# Mutating a minibinder against sarcosine oxidase subunit gamma

The target was sarcosine oxidase subunit gamma from Rhodobacterales, or possibly one domain of it: MTKRGTSKMSETETASFPPLNGYITVSKDASIGMITLRGALNSKGLGLAVGKSLPKERSILDAKHMQVAWMSPDELMVLCPKENVAKLEADFQKSLESQHALVADVSDARAVFTLKGANVREVVAKLAPVDMAPGHFGTGEMRRTRFGQIAAAFWMTADDEVKIICFRSVAQYMYQQLCVCAAQGSELDLWT

The starting design was a 78-residue helical minibinder: MSEIYKKLQKKFGSQMIFFNQLFLYIEAGDTEEFRQRARTLVYFFKKRGVSKEEIYEFFQNFDLSEEQEKILKEILDE

This is the structural model for those sequences.
């Protein structure tokens, strides 16, 4: 029953994560680049590298060509188009060279899923212990939590859109959970 | 199990499966995770016309901690 090893993950990845059209849609994003920044988060150098004030606890912000999510007191996640990762990583390395900071491209170590539809809030609420009621969670906020038993981070990009990041090693389990919760006929009708 | 528990399980059981993690939080004595999941379940019941008294009775089928009982009463008064 244990999932088979991932020695050929890249060759079968798209076949493993077909988009699901349930009462909301579930898809895996292949175009998002992810860079982790670790270090002293109150550093002026890090703020200059982002080009604005860093995100507050439990928030995500838009900068010019990236989003920056607060992950922990000593970690930020930068999200950008995958084709921009190499340049942004180099820019961060140079901007932070005088500091004790780690800059690492983690795009291939994470999976990102997109939930889209009028009922995305209730799909998250089926899996995560977060109050997803309209007005209680919205754009600009993020949470690190559990989806079922899987550690993940998520945020809303619009009232009808959620993005979820997890480790690639558990991406198949995350996908299966999301698809079960989004299946036609499983509606809870909590907020719509 | 109480009659209200059986009634709600019969009527909403297929939808209530999505709240199964709540029962793990009850057993563990968790408070914040219990709060968030319980708020969602209470809202689900209220939207379907289940009275505050029936919801309270439903939760009495579980061994809530003193903190969880307080949280539940706060939620029901929201």
């Amino acid at each position: 029953m244990t999932k088979r090893g991932t020695s050929k993950m890249s060759e079968t990845e798209t076949a493993s994560f077909p988009p699901l059209n349930g009462y909301i849609t579930v898809s895996k994003d292949a175009s998002i680049g992810m860079i982790t920044l670790r270090g002293a988060l109150n550093s002026k150098g890090l703020g200059l590298a982002v080009g604005k004030s860093l995100p507050k606890e439990r928030s995500i912000l838009d900068a010019k060509h990236m989003q920056v999510a607060w992950m922990s007191p000593d970690e930020l996640m930068v999200l950008c188009p995958k084709e921009n990762v190499a340049k942004l990583e180099a820019d961060f390395q140079k901007s932070l060279e005088s500091q004790h900071a780690l800059v690492a491209d983690v795009s291939d170590a994470r999976a990102v899923f997109t939930l889209k539809g009028a009922n995305v809030r209730e799909v998250v609420a089926k899996l995560a212990p977060v109050d997803m009621a309209p007005g209680h969670f919205g754009t600009g906020e993020m949470r690190r939590t559990r989806f079922g038993q899987i550690a993940a981070a998520f945020w809303m990009t619009a009232d009808d859109e959620v993005k979820i990041i997890c480790f690639r090693s558990v991406a198949q389990y995350m996908y299966q959970q999301l698809c079960v919760c989004a299946a036609q006929g499983s509606e809870l009708d909590l907020w719509t | 199990m109480s009659e209200i528990y059986k009634k709600l399980q019969k009527k909403f059981g297929s939808q209530m499966i999505f709240f199964n993690q709540l029962f793990l939080y009850i057993e563990a004595g968790d408070t914040e995770e219990f709060r968030q999941r319980a708020r969602t379940l209470v809202y689900f019941f209220k939207k379907r016309g289940v009275s505050k008294e029936e919801i309270y009775e439903f939760f009495q089928n579980f061994d809530l901690s003193e903190e969880q009982e307080k949280i539940l009463k706060e939620i029901l008064d929201e």

The site consisted largely of target loops. Binder helices 1 and 2 lay against the target's A125 to D131 segment, the region around G148, and the C-terminal tail, where L188, L190 and W191 offered nonpolar surface beside accessible backbone. All structures and binding outcomes here were predicted by a model rather than measured. Each design was made from, and compared with, the best so far, called the incumbent.

## Design 1: Q15L/F18V/R48Y

Binder Q15 packed against target L188 and hydrogen-bonded to the E187 backbone, F18 rested on target K126, C181 and S186, and R48 bonded to the L188 backbone. Q15L/F18V/R48Y was computed to be strongly unfavorable, and no reliable binding mode emerged. Shrinking an aromatic side chain and replacing hydrogen-bond donors could both have hurt, but their effects could not be separated.

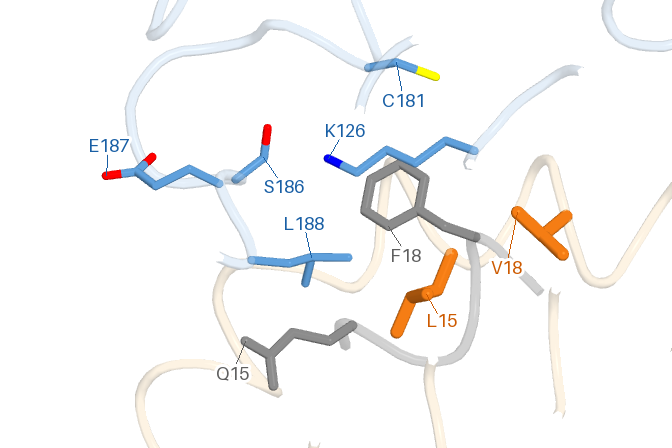
F18V and Q15L near target K126, C181, S186, E187 and L188, with old side chains gray, new ones orange and target residues blue. The close-ups each come from a single predicted structure, whose polar contacts are dashed; only those that persist from model to model count as bonds in the text.

## Design 2: T40I

T40, on binder helix 2, only grazed target A125 and L190. The computed effect of T40I was unfavorable, with the binder's placement left uncertain. Isoleucine adds bulk and removes a hydroxyl, so the position may suit a small or polar residue.

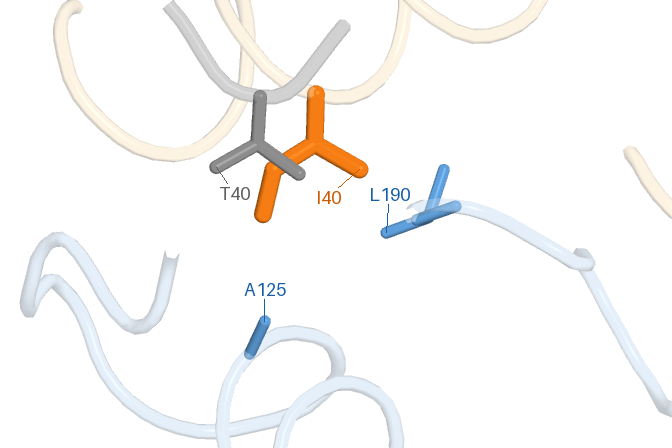
T40I beside target A125 and L190.

## Design 3: K47Y

Further along helix 2, K47 lay against target D189 and L190 and hydrogen-bonded to their backbone and that of T192. K47Y was computed to be highly unfavorable and gave no dependable complex. A flexible lysine can offer its ammonium group to neighboring carbonyls, an arrangement that a rigid tyrosine probably could not reproduce.

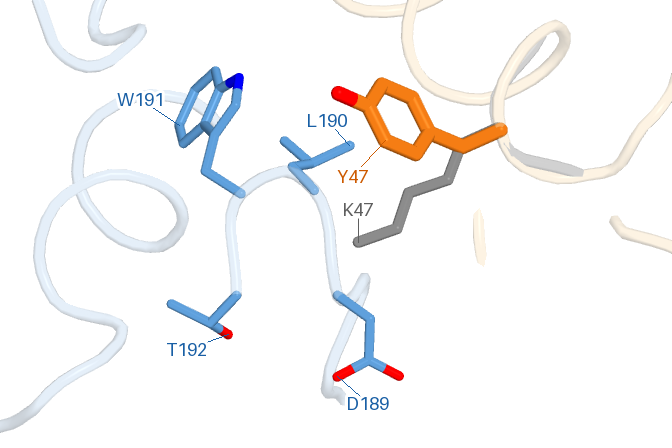
K47Y, laid onto the earlier pose, with target D189, L190, W191 and T192.

## Design 4: R37Q

Binder R37 reached from helix 2 to hydrogen-bond with the backbone of target A125, K126 and L127. R37Q was computed to be favorable, and this design became the incumbent. Glutamine merely brushed A125 and P129, so the contacts did not explain the gain. Perhaps holding a positive charge near target K126 had cost more than the hydrogen bonds repaid.

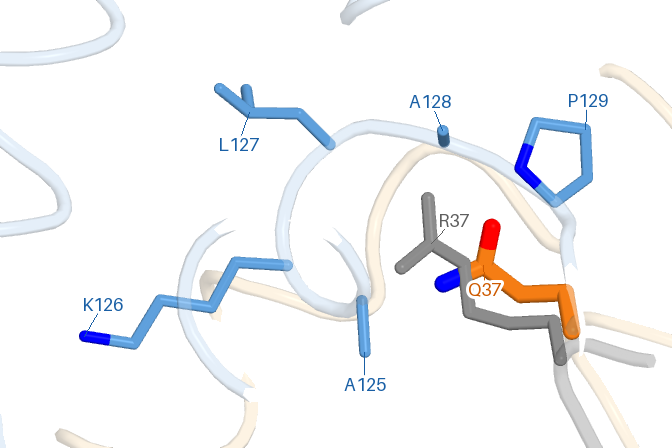
R37Q beside the target segment from A125 to P129.

## Design 5: R39Y

R39, also on binder helix 2, formed a salt bridge with target D131. R39Y was computed to be very unfavorable, and the binder could no longer be placed with confidence. The likely cause was that neutral tyrosine could not supply the charge that had paired with the aspartate.

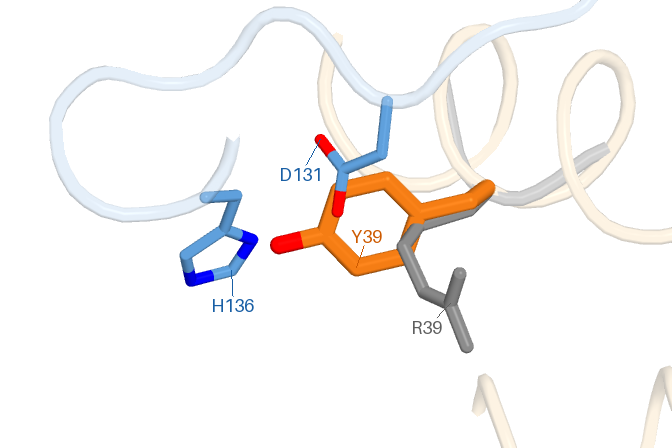
R39Y, laid onto the earlier pose, with target D131 and H136.

## Design 6: Q15L/Q21N/K47H

In the incumbent, Q15 touched target L188, Q21 touched G148, and K47 bonded to the backbone of D189 and L190. Together, Q15L/Q21N/K47H were computed to be unfavorable. L15 still met L188 and N21 bonded to the target K126 backbone, but H47 had no lasting contact. Losing lysine's hold on the tail would agree with K47Y, although the other mutations may have contributed.

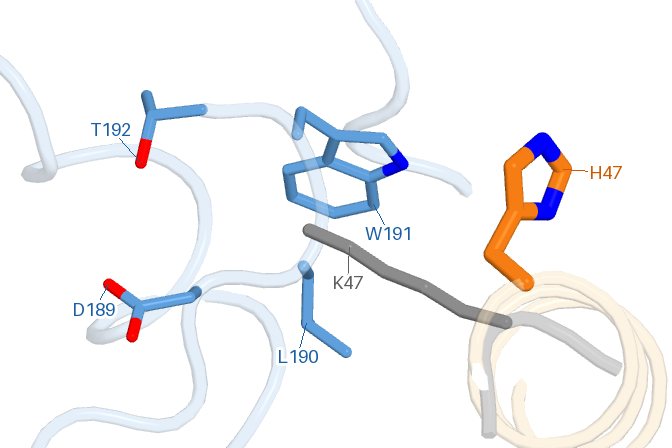
K47H near target D189, L190, W191 and T192.

## Design 7: E33D

Binder E33, early in helix 2, rested against target P129. Shortening it through E33D was computed to be favorable, and the mutation joined R37Q in the incumbent. D33 kept the proline contact and formed a salt bridge with target R146. Since the charge was unchanged, the gain probably came from better placement of the carboxylate.

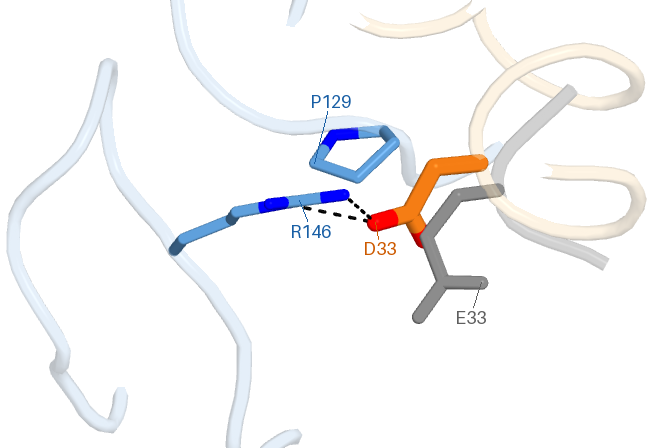
E33D with target P129 and R146.

## Design 8: Q21R

On binder helix 1, Q21 lay against target G148. Q21R was computed to be unfavorable and was discarded. Yet arginine retained G148, packed against target L127 and bonded to the K126 and L127 backbone, while binder R39 and T40 gained packing with target D131 and W191, respectively. As with R37, burying a positive charge near K126 may have outweighed the added contacts.

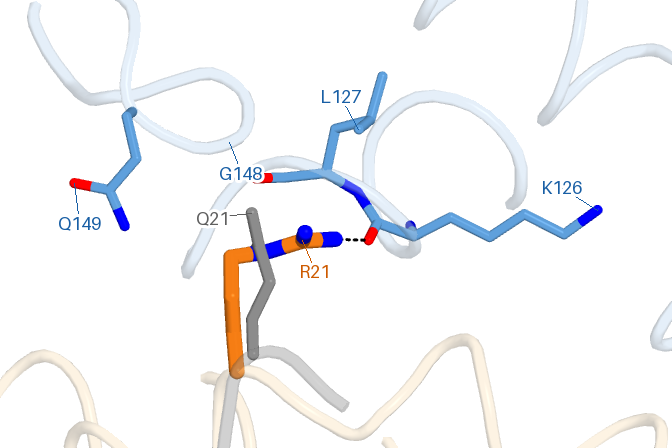
Q21R among target K126, L127, G148 and Q149.

## Design 9: Q36E

Q36, on binder helix 2, packed against target P129 and V130. Q36E was computed to be roughly neutral, so the incumbent stood. Glutamate kept that packing and added a hydrogen bond to the target D131 backbone and a salt bridge with target R143, while binder T40 met W191. The cost of bringing an acid close to D131 may have canceled these gains.

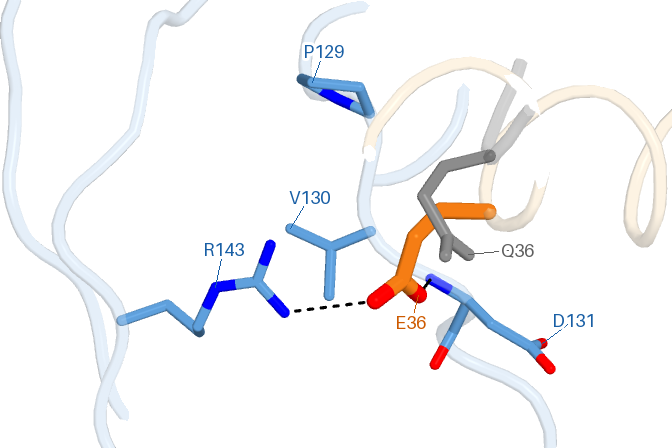
Q36E with target P129, V130, D131 and R143.

## Design 10: F44Y

Binder F44 extended from helix 2 onto target L188 and L190. F44Y made little computed difference and was not kept. Tyrosine contacted the same leucines, suggesting that the ring did the work and the hydroxyl was simply tolerated.

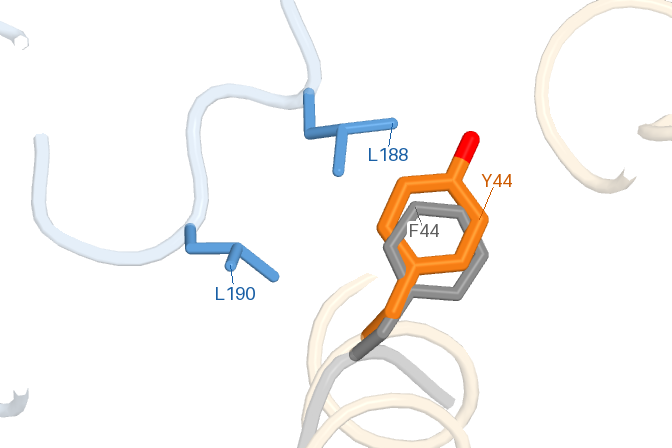
F44Y against target L188 and L190.

## Design 11: Q36R

The incumbent still carried Q36 against target P129 and V130. Q36R was computed to be strongly unfavorable, leaving no trustworthy docked structure. Because glutamate here had reached target R143, arginine may have been repelled by that residue or been too long for the space.

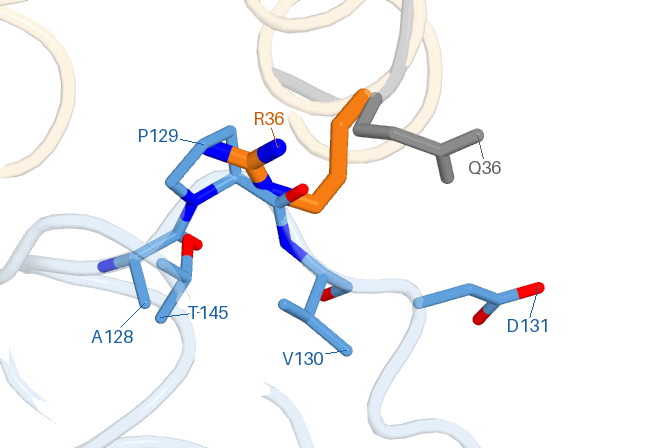
Q36R, laid onto the earlier pose, with target A128 to D131 and T145.

## Design 12: D30E

D30, in a binder loop, made only marginal contact with target R146. The computed effect of D30E was about neutral, and the incumbent was retained. The longer acid did form a salt bridge with R146, but perhaps added little because binder D33 already paired with that arginine.

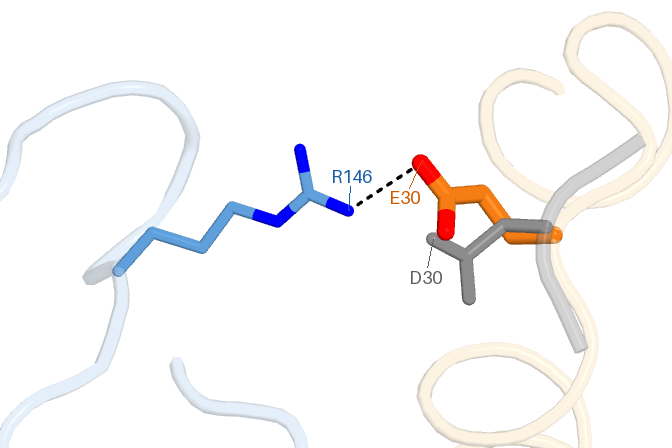
D30E beside target R146.

## Design 13: Q15K/Y43R/F44Y

All three positions faced the target's tail. Binder Q15 touched L188, Y43 packed against L190 and W191 and bonded to the L190 backbone, and F44 covered L188 and L190. Q15K/Y43R/F44Y was computed to be favorable, and all three mutations were carried forward.

R43 and Y44 preserved their predecessors' contacts, while K15 added packing with target S186 and a hydrogen bond to the E187 backbone. Binder F18, Q36 and Q37 gained packing with target L188, D131 and P129, respectively, although K47 lost its bond to L190. Added positive charge plausibly suited a tail bearing E187 and D189. F44Y alone had been neutral, which pointed toward the other mutations or the combination without singling one out.

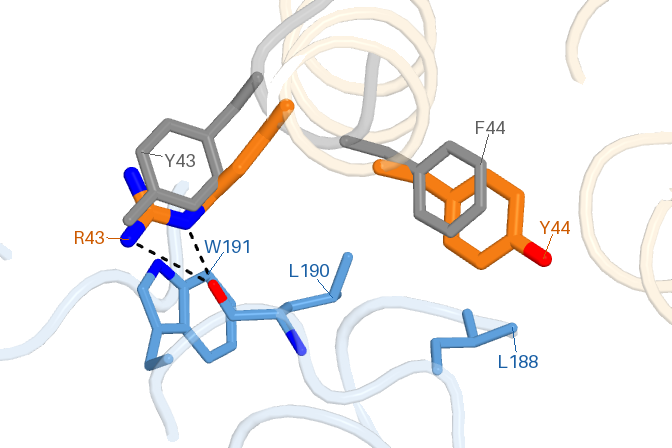
Y43R and F44Y with target L188, L190 and W191.

## Design 14: Q36E

Binder Q36 now packed against target P129, V130 and D131 and bonded to the D131 backbone. In this background, Q36E was computed to be strongly unfavorable. Glutamate kept the backbone bond and again paired with target R143, but no longer packed against D131. Hydrogen bonds from binder Q21 to target Q149 and from K47 to the D189 backbone also disappeared. The once neutral mutation may have had more to disturb now that glutamine was better seated.

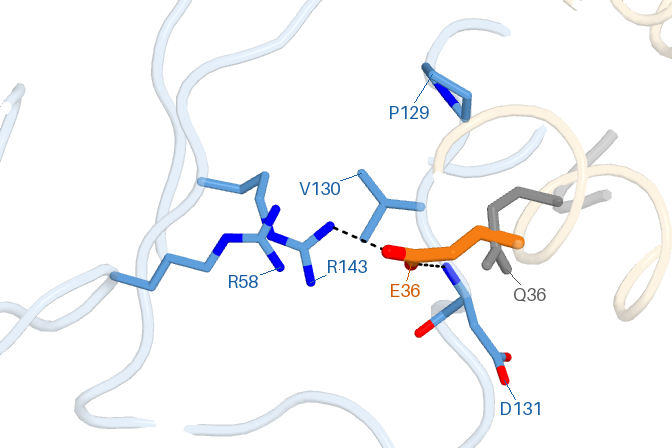
Q36E with target R58, P129, V130, D131 and R143.

## Design 15: L22M

L22, on binder helix 1, had no persistent contact with the target. L22M was computed to be unfavorable. Methionine just reached target A125 and K126, and the binder shifted. Its Y25 gained contacts with target R146, G148 and Q149, but K15 lost its bond to E187, and Q21 lost both G148 and Q149. The shift apparently sacrificed more than it gained.

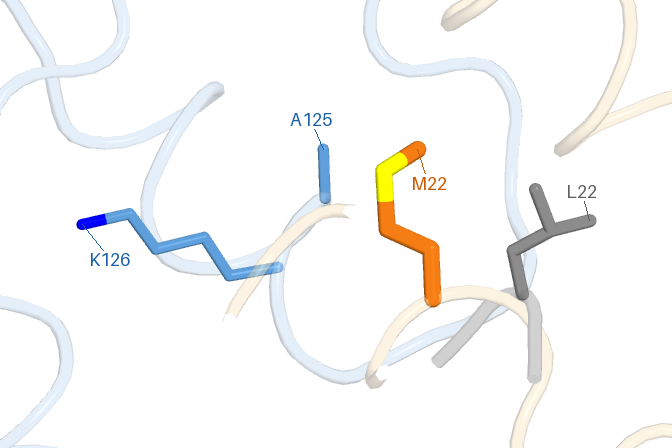
L22M near target A125 and K126, with the old binder laid onto the new pose.

## Design 16: L24Q/Q36F/R48H

Binder L24 grazed target Q149, Q36 held the P129 to D131 loop, and R48 bonded to the L188 backbone while forming a salt bridge with D189. The computed outcome of L24Q/Q36F/R48H was highly unfavorable. Q24 remained peripheral, F36 kept the packing without the hydrogen bond, and H48 only brushed L188. Binder F19, Q21 and Q37 also lost contacts. The missing polar interactions at 36 and 48 were plausible causes, though neither was isolated.

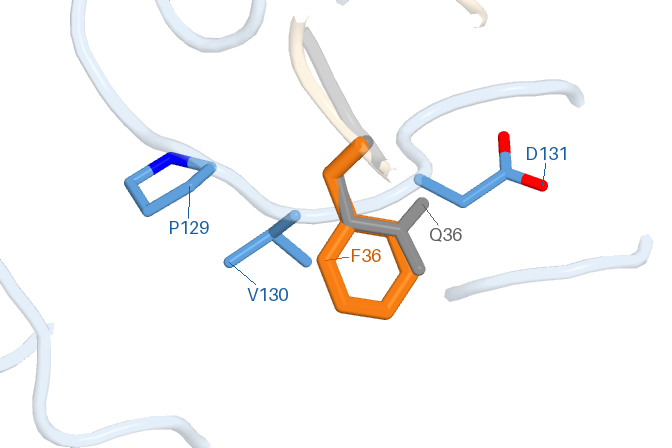
Q36F against target P129, V130 and D131.

## Design 17: D77E

D77 sat on binder helix 4, without sustained target contact. D77E was computed to be essentially neutral and was not adopted. Glutamate also stayed clear of the target, which presumably left this conservative mutation little to influence.

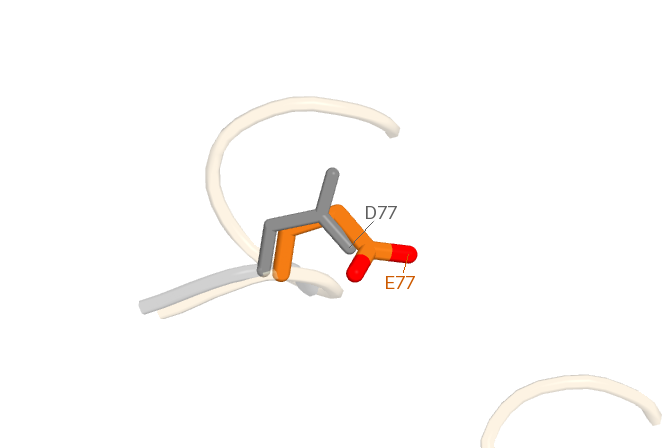
D77E, with no target residue close enough to be drawn.

## Design 18: L22M/Q36E/Y56F

Binder Q36 engaged target P129 to D131, whereas neither L22 nor Y56, on helix 3, made lasting target contact. L22M/Q36E/Y56F was computed to be about neutral, leaving the incumbent in place.

E36 kept the D131 backbone bond and paired with target R143 but left P129, M22 grazed A125 and K126, and F56 stayed off the interface. The binder shifted, bringing its Y25 onto target G148 and Q149 and its R43 into a salt bridge with D131, while K15, F18 and Q21 lost contacts. L22M and Q36E had each been unfavorable in this incumbent, so their effects did not simply add here. The altered pose may have accommodated the glutamate, but the role of Y56F was unresolved.

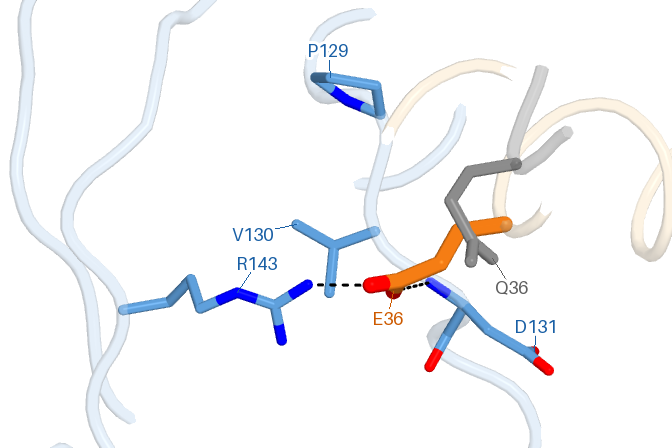
Q36E, within the triple mutant, beside target P129, V130, D131 and R143.

## The final design: Q15K/E33D/R37Q/Y43R/F44Y

The best overall was design 13, which was computed to be far more favorable than the start and had a confidently predicted interface: MSEIYKKLQKKFGSKMIFFNQLFLYIEAGDTEDFRQQARTLVRYFKKRGVSKEEIYEFFQNFDLSEEQEKILKEILDE

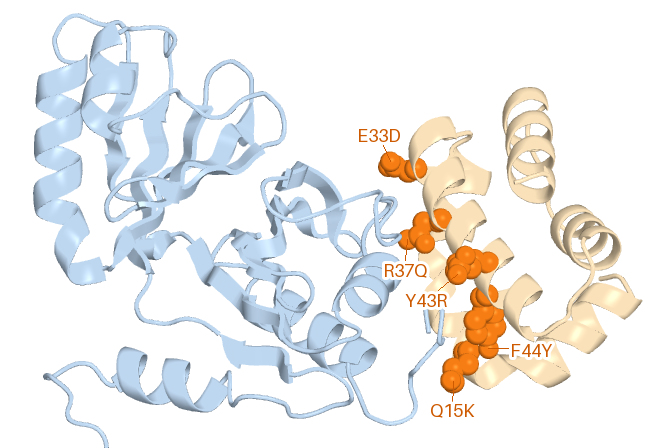
The final complex, with the target pale blue, the binder pale orange and the side chains that differ from the start as orange spheres.

## What this target wants from a binder

Along the target's tail, the predictions favored aromatic packing surrounded by long, basic side chains. Binder F18, F19 and Y44 covered target L188, with Y44 and the small T40 meeting L190; phenylalanine served about equally at 44. Binder K15, R43, K47 and R48 hydrogen-bonded to the tail's backbone and probably complemented its negative charge.

Around target P129, the predictions favored aspartate at binder position 33 to pair with target R146, and arginine at 39 to pair with D131. Binder Y25 packed against P129 and R146, while neutral glutamine was preferred among the residues tried at 21, 36 and 37.

The predictions argued against arginine at those glutamine positions, tyrosine at 39 or 47, and isoleucine at 40. Methionine at 22 and glutamate at 36 depended on context and never improved an incumbent. Replacing F18 or R48 also looked risky, though it was tested only in combinations. Extra hydrogen bonds and salt bridges did not by themselves improve predicted binding, which appeared to depend more on where each charge sat and whether existing contacts survived.